The target is a four-helix bundle protein from Bacteria, and the sequence shown may be only one domain of it. The binder is an 83-residue minibinder. In both chains, residues are numbered from the first one shown.

Target sequence: MNDELKTNQHSALSTQSSAKPQVSAELKITDRSFSFSVRVVKLCQFLENKDRVSKTLANQLLRSGTSIGANIEEAQAGQSKADFIAKMSIARKEARETHYWLRLLKESEIVSEAQLSEVINEADEIIRILTAIVKTSQTRNSNAR
Starting binder sequence: SLIDLIEEHADSNEGDEWEGPEFDLLQGELALSFYKEADGDYSEKSIRKFLEKIADQLKPKARKKFEKNMDEIVELMKDVFED

Co-folded model of the target and the binder:
């Protein structure tokens, strides 16, 4: 078995990787979450054409996966710390839901682990960033209302 | 990059105290970077060592402001990793 066949099997879904491999490590959370949303959209387009179960799961994944970045942008546009905390908390909730759908697709073998490992890892990192932001914001908010 | 974000924050804030939503976002990026480097060691000593490495890469103005806020950054990061 030659390496070309193994490589082709390995990258069917994620073949459109960027030519610059370092970008995600240096991006702000707004840029990271937007790029993540684009990956979610492309995955959902693939799933929509696969079968009815995949299409149903794609609808859930699309809603939750694209809501992360939308709420992060809303948080930065807000005028109060309470609004910032609320929007970032929603983004974290959506990120956790998105991570669940991605793991479900992997464990149900609808999409291979090789194709999902990078997006699952990115979802985990987004959850960690948002958790840190929310905890920091809540601590600095001093008191409950 | 993380260094660029810290430099931007230092340039954007006239005062020495760092606070508000932009600081909270920066804390999120600091926390992720530390998590990835720490290899399971989330002690205060490890946090301070990480932050000192960051400070060493900053231009003098940003470094001075970063170091003035370091004790607060340490306490906030301890809270993040307490779970």
């Amino acid at each position: 078995m030659n390496d070309e066949l193994k490589t082709n099997q390995h990258s069917a879904l994620s073949t459109q990787s960027s030519a610059k491999p370092q970008v995600s490590a240096e991006l702000k959370i707004t840029d990271r979450s937007f790029s993540f949303s684009v990956r979610v959209v492309k995955l959902c387009q693939f799933l929509e054409n696969k079968d009815r179960v995949s299409k149903t799961l794609a609808n859930q994944l699309l809603r939750s996966g694209t809501s992360i970045g939308a709420n992060i942008e809303e948080a930065q546009a807000g005028q109060s710390k309470a609004d910032f905390i609320a929007k970032m908390s929603i983004a974290r909730k959506e990120a956790r839901e998105t991570h669940y759908w991605l793991r479900l697709l992997k464990e149900s073998e609808i999409v291979s682990e090789a194709q999902l490992s990078e997006v699952i890892n990115e979802a985990d990192e987004i959850i960690r960033i948002l958790t840190a932001i929310v905890k920091t914001s809540q601590t600095r908010n001093s008191n409950a209302r | 990059s993380l260094i660029d974000l810290i430099e931007e924050h230092a340039d954007s804030n006239e005062g020495d105290e760092w606070e508000g939503p932009e600081f909270d976002l920066l804390q999120g990026e600091l926390a992720l970077s530390f998590y990835k480097e720490a290899d399971g060691d989330y002690s205060e000593k490890s946090i301070r060592k990480f932050l000192e490495k960051i400070a060493d890469q900053l231009k003098p103005k940003a470094r001075k402001k970063f170091e003035k806020n370091m004790d607060e950054i340490v306490e906030l990061m301890k809270d993040v990793f307490e779970d």

Everything here, structures and binding effects alike, is computed; nothing is measured in a laboratory.

In the predicted complex, the starting binder lays helix 2 along the target, with helix 1, a loop and helix 4 adding contacts around it. On helix 2, L25 nestles among target Q76, F84 and I133, L32 rests against target E125 and I129, and F23 lies against target R140. D24 forms salt bridges with target K81 and R140 and a hydrogen bond with target S137. Y35 and K36 reach target R128 and E125. On helix 4, L76 covers target T136, T139 and R140, E72 pairs with target R140, and V80 touches target A132. At the other edge, L5 and E8 of helix 1 meet target K28. This starting design is the first current lead.

Adding Q27->R and K36->H to the binder should make binding much weaker, by prediction. In the current lead, Q27 sits on helix 2 against target T136, and K36, further along, forms a salt bridge with target E125. With both mutations the predicted placement is too uncertain to read new contacts from. Perhaps a bulky charge at 27 suits T136 poorly, while histidine is a weaker partner for E125, but the pair can't be separated. The starting design stays the lead.

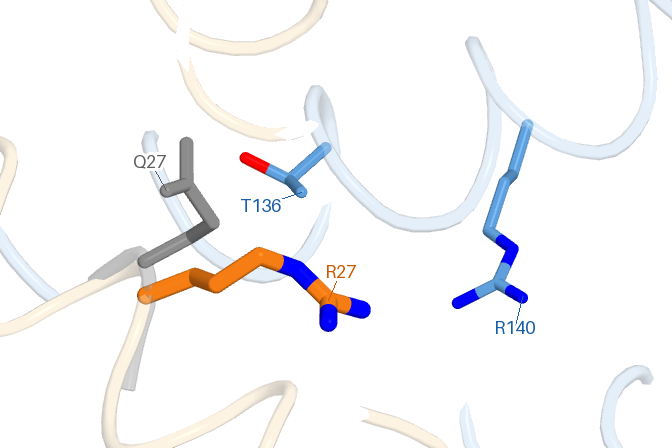
Q27->R in close-up, with the old side chain gray, the new one orange, and target T136 and R140 blue. These views use one predicted model apiece and draw its polar contacts as dashes; some don't hold up in repeat predictions, and the text doesn't count them.

Judged against the current lead, the F23->K, D83->S variant has a looser predicted hold on the target. F23 is on helix 2, where its ring lies against target R140; D83, at the chain's end, has no steady target contact. The variant's pose is not predicted reliably. A likely reason is that lysine brings a positive charge towards the positive R140, though D83->S is not tested separately. Neither mutation is kept.

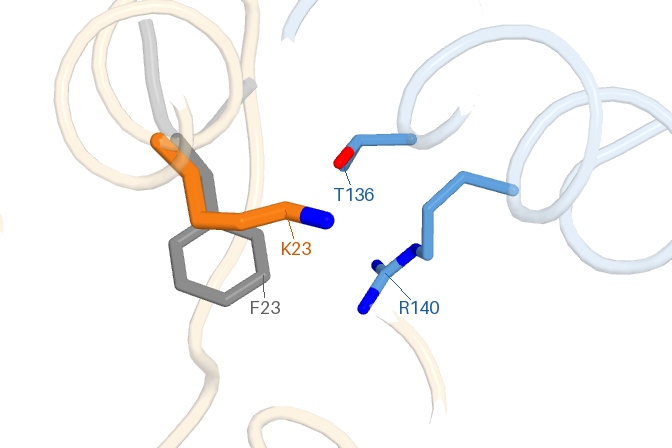
F23->K in close-up, beside target T136 and R140.

With D24->L and L76->E, the binder is predicted to hold the target about as firmly as before. On helix 2, D24 gives up its salt bridges with target K81 and R140 and its hydrogen bond to S137, but L24 still rests against target F84, T136 and S137. On helix 4, E76 loses touch with target T139 and gains a salt bridge with R140. So one acid near R140 leaves as another arrives, which may be why the sum is even. The lead is unchanged.

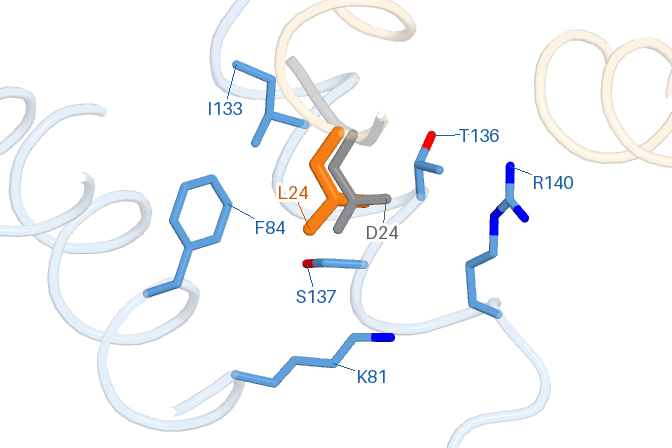
D24->L in close-up, among target K81, F84, I133, T136, S137 and R140.

It is through D24->S and D83->F that the binder is modified next, and its predicted affinity for the target falls. D24 again starts with its salt bridges to target K81 and R140 and its hydrogen bond to S137, while D83 starts with no steady contact. No trustworthy pose comes out for the variant. Serine has neither aspartate's charge nor leucine's bulk, which may explain the loss, although D83->F could share the blame. The lead remains the starting design.

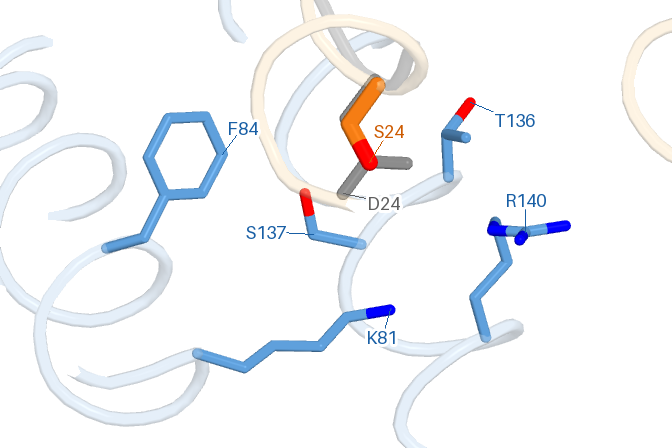
D24->S in close-up, laid onto the earlier design's pose, near target K81, F84, T136, S137 and R140.

Adding S12->E and E29->M to the binder should make binding no different, according to the prediction. S12, on helix 1, has no steady contact with the target, and neither does E12. On helix 2, the side chain of E29 hydrogen-bonds to the backbone of target I29; M29 drops that bond and lies against target I129 instead. A polar contact is traded for a greasy one, apparently at even value. The variant is not carried forward.

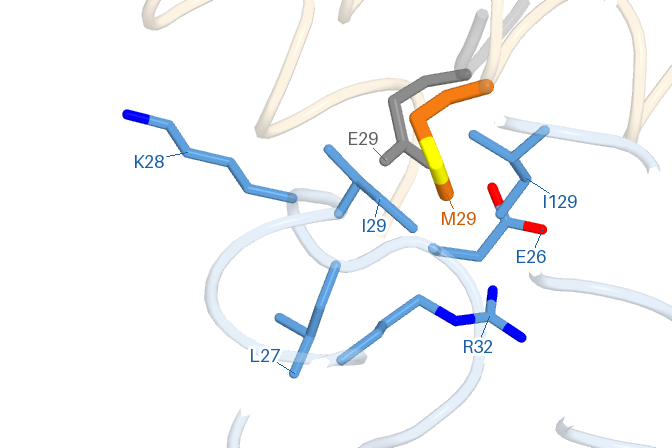
E29->M in close-up, with target E26, L27, K28, I29, R32 and I129.

Judged against the current lead, the L32->T, V80->Y variant is expected to have a far looser hold on the target. L32 is on helix 2 against target E125 and I129. V80 is on helix 4, touching target A132 while its backbone hydrogen-bonds to K135. The variant's placement is left unsettled. Threonine is smaller and more polar than leucine, and tyrosine is much larger than valine, so either change could disturb the fit; which one does is unknown. Both are dropped.

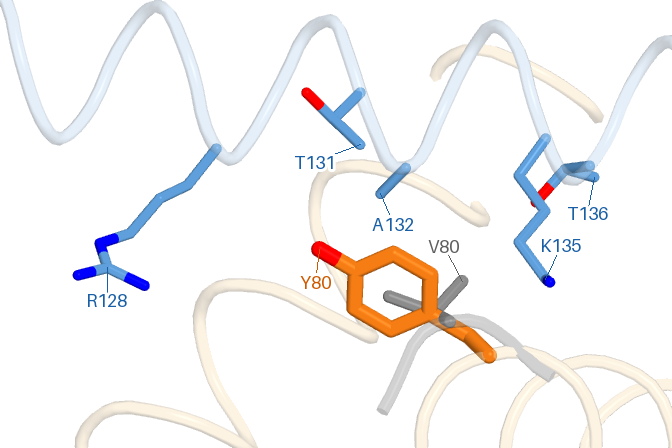
V80->Y in close-up, around target R128, T131, A132, K135 and T136.

With F23->W, the binder is predicted to hold the target much less firmly. This mutation stands alone, so the effect belongs to position 23. The phenylalanine on helix 2 lies against target R140; for the tryptophan no dependable pose emerges. Tryptophan is also aromatic, so its greater size is the likelier problem: the space beside R140 may simply be fitted to the smaller ring. F23 stays in the lead.

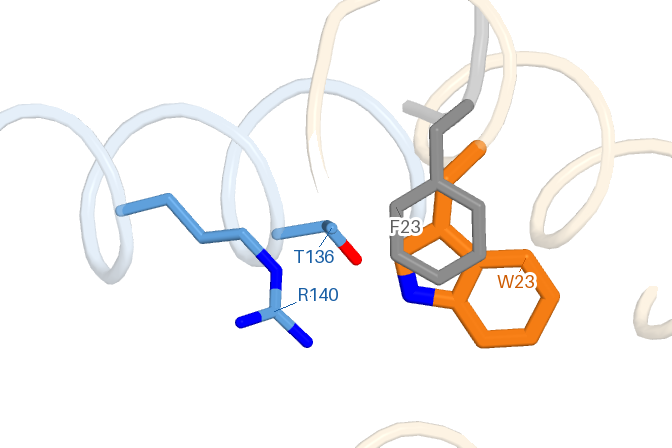
F23->W in close-up, beside target T136 and R140.

It is through L76->E alone that the binder is modified now, and its predicted affinity for the target falls sharply. L76, on helix 4, covers target T136, T139 and R140, and the variant has no reliable pose to show what E76 does instead. The same glutamate is tolerated when D24 is leucine. One inference fits both results: with D24 and E72 already near R140, a third acid brings more repulsion than benefit. L76 is retained.

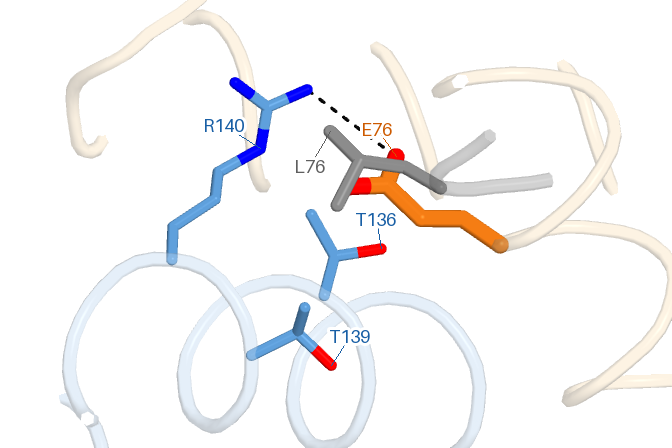
L76->E in close-up, with target T136, T139 and R140.

Adding D79->E to the binder should make binding no different, as far as the model can tell. D79 sits on helix 4 at the fringe of the interface, making only slight contact with target K135 and T139. E79 does the same. The charge is unchanged and the side chain only a little longer, so a neutral result is unsurprising. The lead keeps D79.

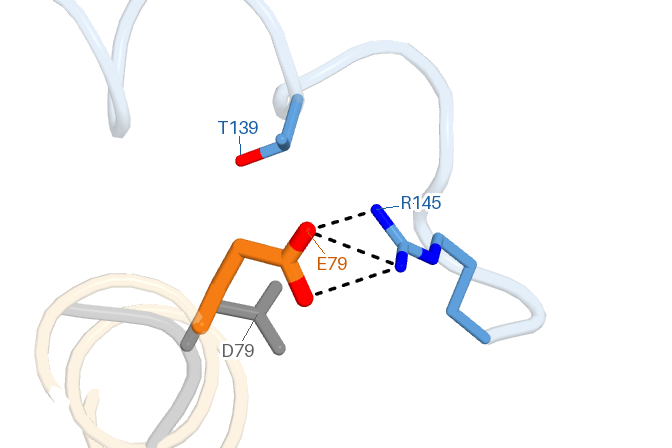
D79->E in close-up, with target T139 and R145.

Judged against the current lead, the G28->A, E29->Q variant has a much looser predicted hold on the target. G28 lies on helix 2, close to target I129, A132 and I133 but with little contact; E29 hydrogen-bonds to the backbone of target I29. Once both are changed, the model can't place the binder with confidence. Even one added methyl at 28 may crowd a tight spot, and E29->Q removes a charge, but this pair doesn't show which matters. Neither is kept.

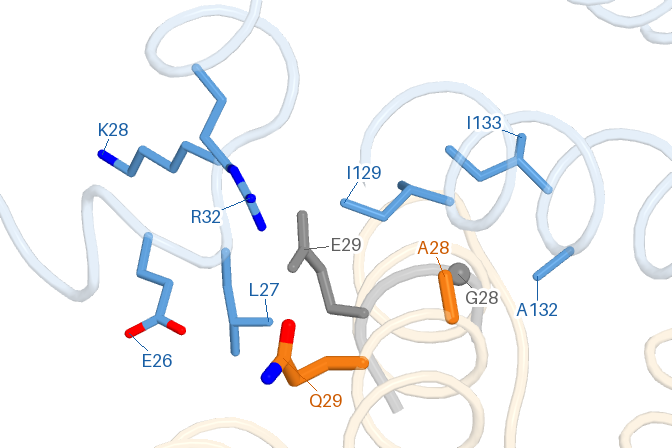
E29->Q and G28->A in close-up, with target E26, L27, K28, R32, I129, A132 and I133.

With L25->Q, the binder is predicted to hold the target more firmly. L25 sits on helix 2 among target Q76, F84 and I133. Q25 keeps F84 and I133, adds contact with I29 and M88, and forms a hydrogen bond with Q76. That polar match to Q76, made without losing the surrounding contacts, is the probable gain. It outweighs some losses next door, where D24 no longer touches F84 or pairs with R140. Q25 is carried forward in a new current lead.

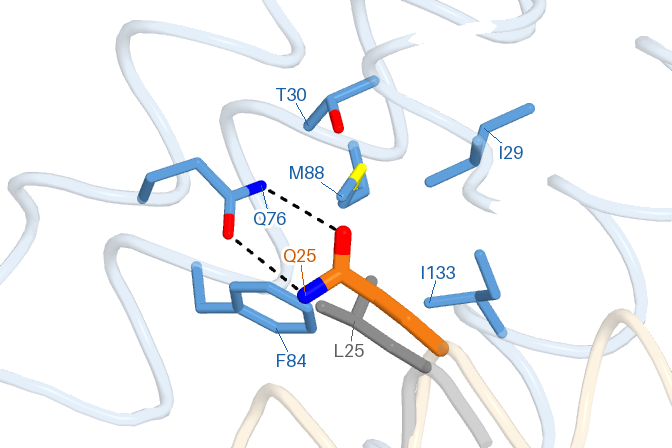
L25->Q in close-up, among target I29, T30, Q76, F84, M88 and I133.

It is through G28->I that the binder is modified, and its predicted affinity for the target falls steeply. G28 has no side chain and sits near target I129, A132 and I133. Isoleucine is greasy, as are those neighbors, yet no confident placement results. Bulk is the natural suspect: the helices may run too close here to admit a branched side chain. The lead still has G28.

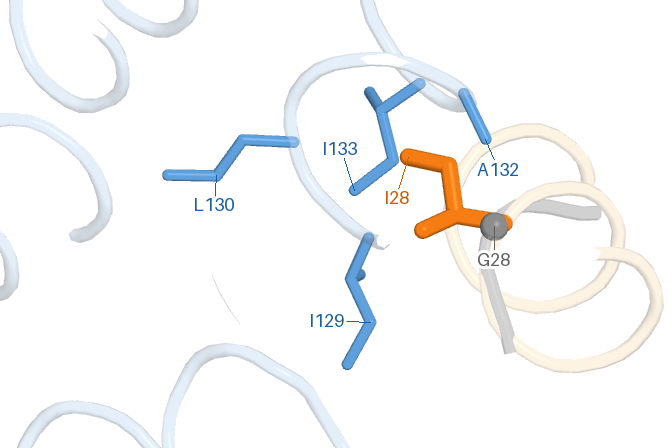
G28->I in close-up, laid onto the earlier design's pose, near target I129, L130, A132 and I133.

Adding A31->L and L32->V to the binder should make binding much weaker, the prediction says. A31, on helix 2, only grazes target A132, while its neighbor L32 now rests against target E125, R128 and I129. The variant's pose is too doubtful to interpret. Leucine at 31 may be too large for its place, and valine at 32 is shorter than the leucine it replaces; the two effects are not separated. The lead is unchanged.

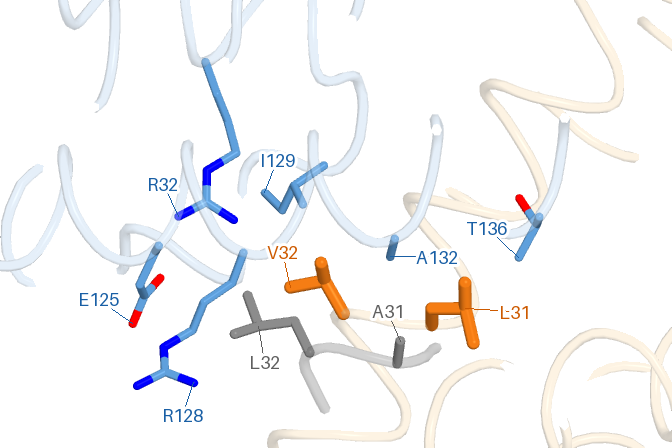
L32->V and A31->L in close-up, with target R32, E125, R128, I129, A132 and T136.

Judged against the current lead, the Q27->V variant has a firmer predicted hold on the target. Both glutamine and valine at this helix 2 position rest against target T136. Glutamine has no polar partner there, so a compact greasy side chain may cost nothing and suit the contact better. Nearby, D24 regains its salt bridge with R140 and K36 comes to lie against E125, while the backbone of W18 loses its hydrogen bond to R140. V27 joins Q25 in the current lead.

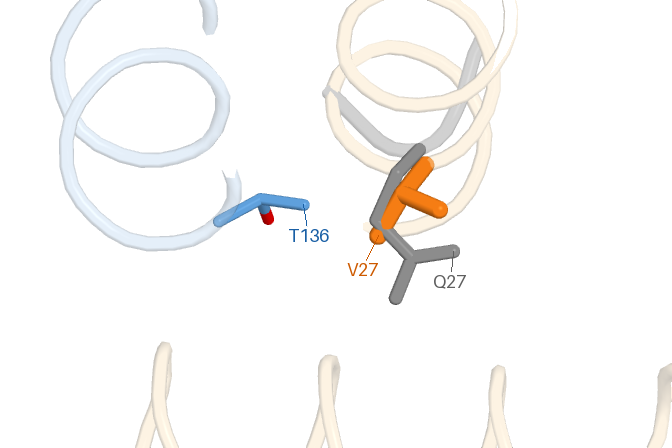
Q27->V in close-up, beside target T136.

With L32->I, the binder is predicted to hold the target far less firmly. The change is small on paper, since both side chains are greasy and equal in size. I32 still touches target R128 and I129 but loses E125. The different branching may fit this part of helix 2 poorly, but one lost contact hardly accounts for so large a drop. L32 stays.

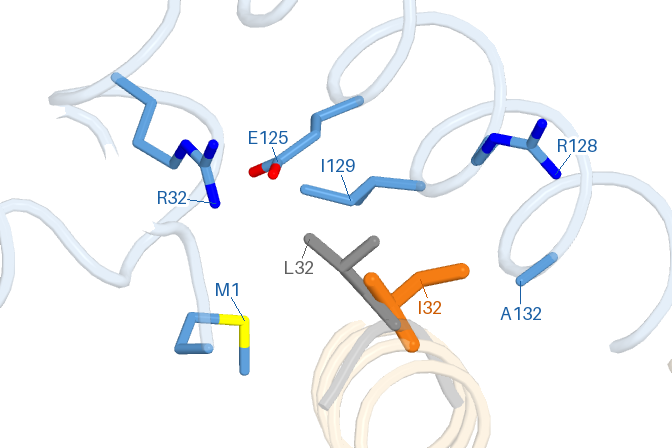
L32->I in close-up, near target M1, R32, E125, R128, I129 and A132.

It is through D24->G that the binder is modified, and its predicted affinity for the target falls a great deal. In the current lead D24 has salt bridges with target K81 and R140, a hydrogen bond to S137, and contact with T136. Glycine can supply none of that from a side chain, and the variant gives no firm pose. Tested alone, this supports the idea that position 24 needs a substantial side chain. D24 is kept.

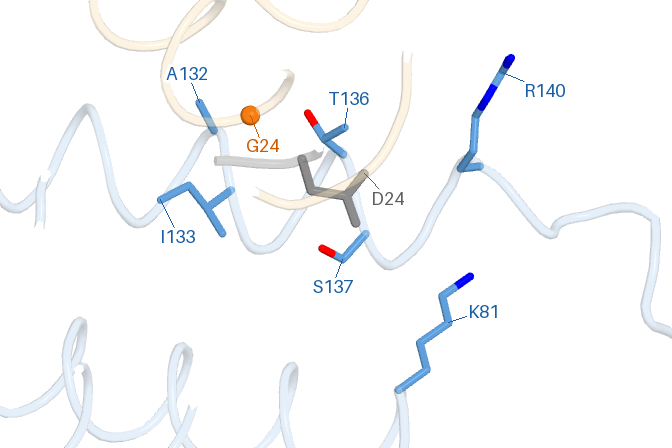
D24->G in close-up, among target K81, A132, I133, T136, S137 and R140.

Adding D79->N to the binder should make binding tighter, by the model's estimate. D79 makes only slight contact with target K135 and T139. N79 forms a hydrogen bond with T139, and its backbone forms another with K135. The asparagine is neutral and polar, which may suit T139 better than an acid does; glutamate, which keeps the charge, changes nothing here. N79 enters the current lead with Q25 and V27.

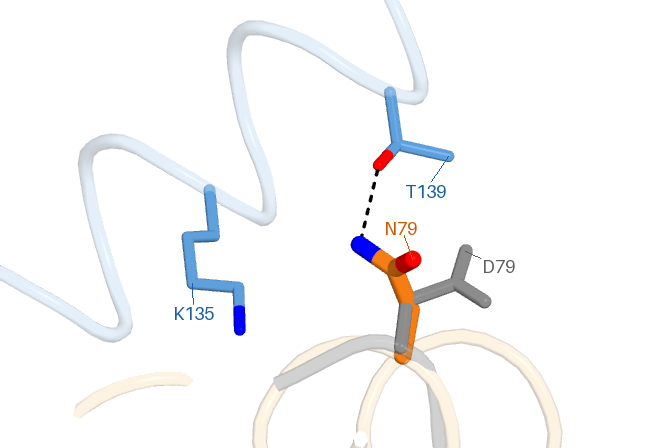
D79->N in close-up, with target K135 and T139.

Judged against the current lead, the E29->T, V80->I variant has a firmer predicted hold on the target. On helix 2, T29 keeps its contact with target L27 but loses I129 and the hydrogen bond to the backbone of I29. On helix 4, I80 keeps V80's contact with A132 and its backbone hydrogen bond to K135. The contacts listed don't explain the gain, and nothing shows which mutation earns it. Both are carried forward.

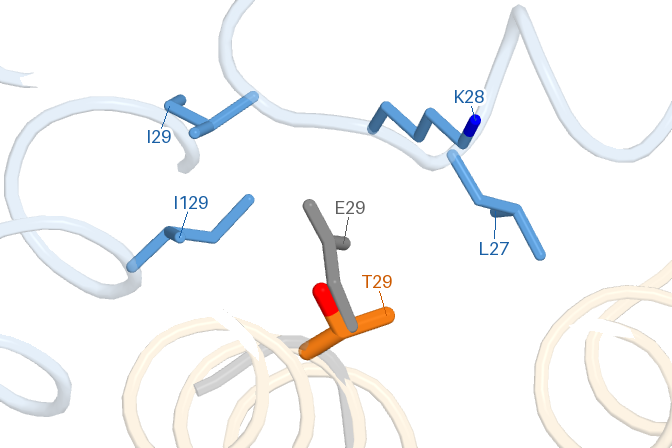
E29->T in close-up, with target L27, K28, I29 and I129.

With L5->Y and M77->L, the binder is predicted to hold the target more firmly. L5, on helix 1, rests against target K28; Y5 also reaches S24 and L27. M77, on helix 4, has no steady target contact, nor does L77. The broader aromatic surface of Y5 is a plausible source of the gain, but M77->L is never tried alone. Elsewhere, the W18 backbone regains its hydrogen bond to R140 and I80 adds contact with K135. Both mutations are kept.

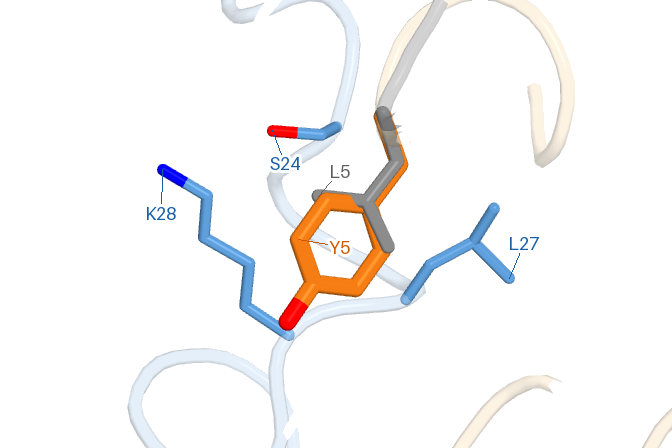
L5->Y in close-up, with target S24, L27 and K28.

This last lead is the best design overall, predicted to bind far better than the starting one. It carries L5->Y, L25->Q, Q27->V, E29->T, M77->L, D79->N and V80->I.

Final binder sequence: SLIDYIEEHADSNEGDEWEGPEFDQLVGTLALSFYKEADGDYSEKSIRKFLEKIADQLKPKARKKFEKNMDEIVELLKNIFED

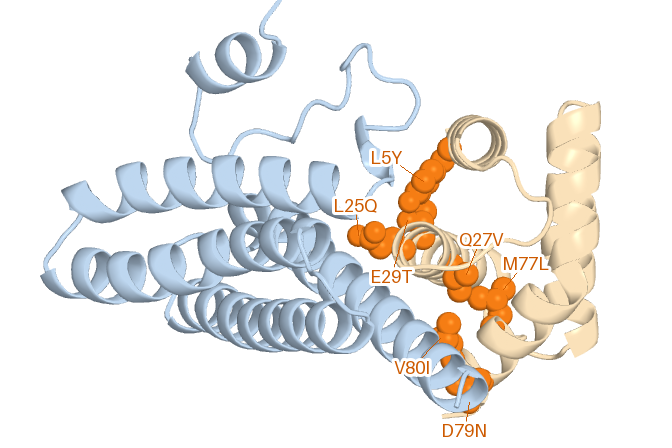
The whole final complex, with the target pale blue, the binder pale orange, and the side chains that differ from the start shown as orange spheres.

Taken together, the predictions favor a binder that sets helix 2 closely against this target and uses helix 4 to cover the stretch from A132 to R140. Position 28 should stay glycine, since isoleucine alone is costly and alanine fails in a pair. Position 32 favors leucine: isoleucine alone loses badly, and threonine and valine do so in pairs. Position 23 favors phenylalanine over the larger tryptophan, and probably over lysine, which faces R140. Position 24 wants aspartate, which can pair with K81 and R140; glycine is poor, serine looks poor, and leucine holds level only alongside L76->E. Position 76 wants leucine while D24 is present.

Polar side chains help where they find a partner, as Q25 does with Q76 and N79 with T139. At 27, a small greasy valine suits T136. Tyrosine at 5, threonine at 29 and isoleucine at 80 look favorable, but each arrives with another mutation, so their separate worth is unsettled. The main things to avoid are added bulk where the helices meet closely, extra acids crowding R140, and a positive charge placed against it.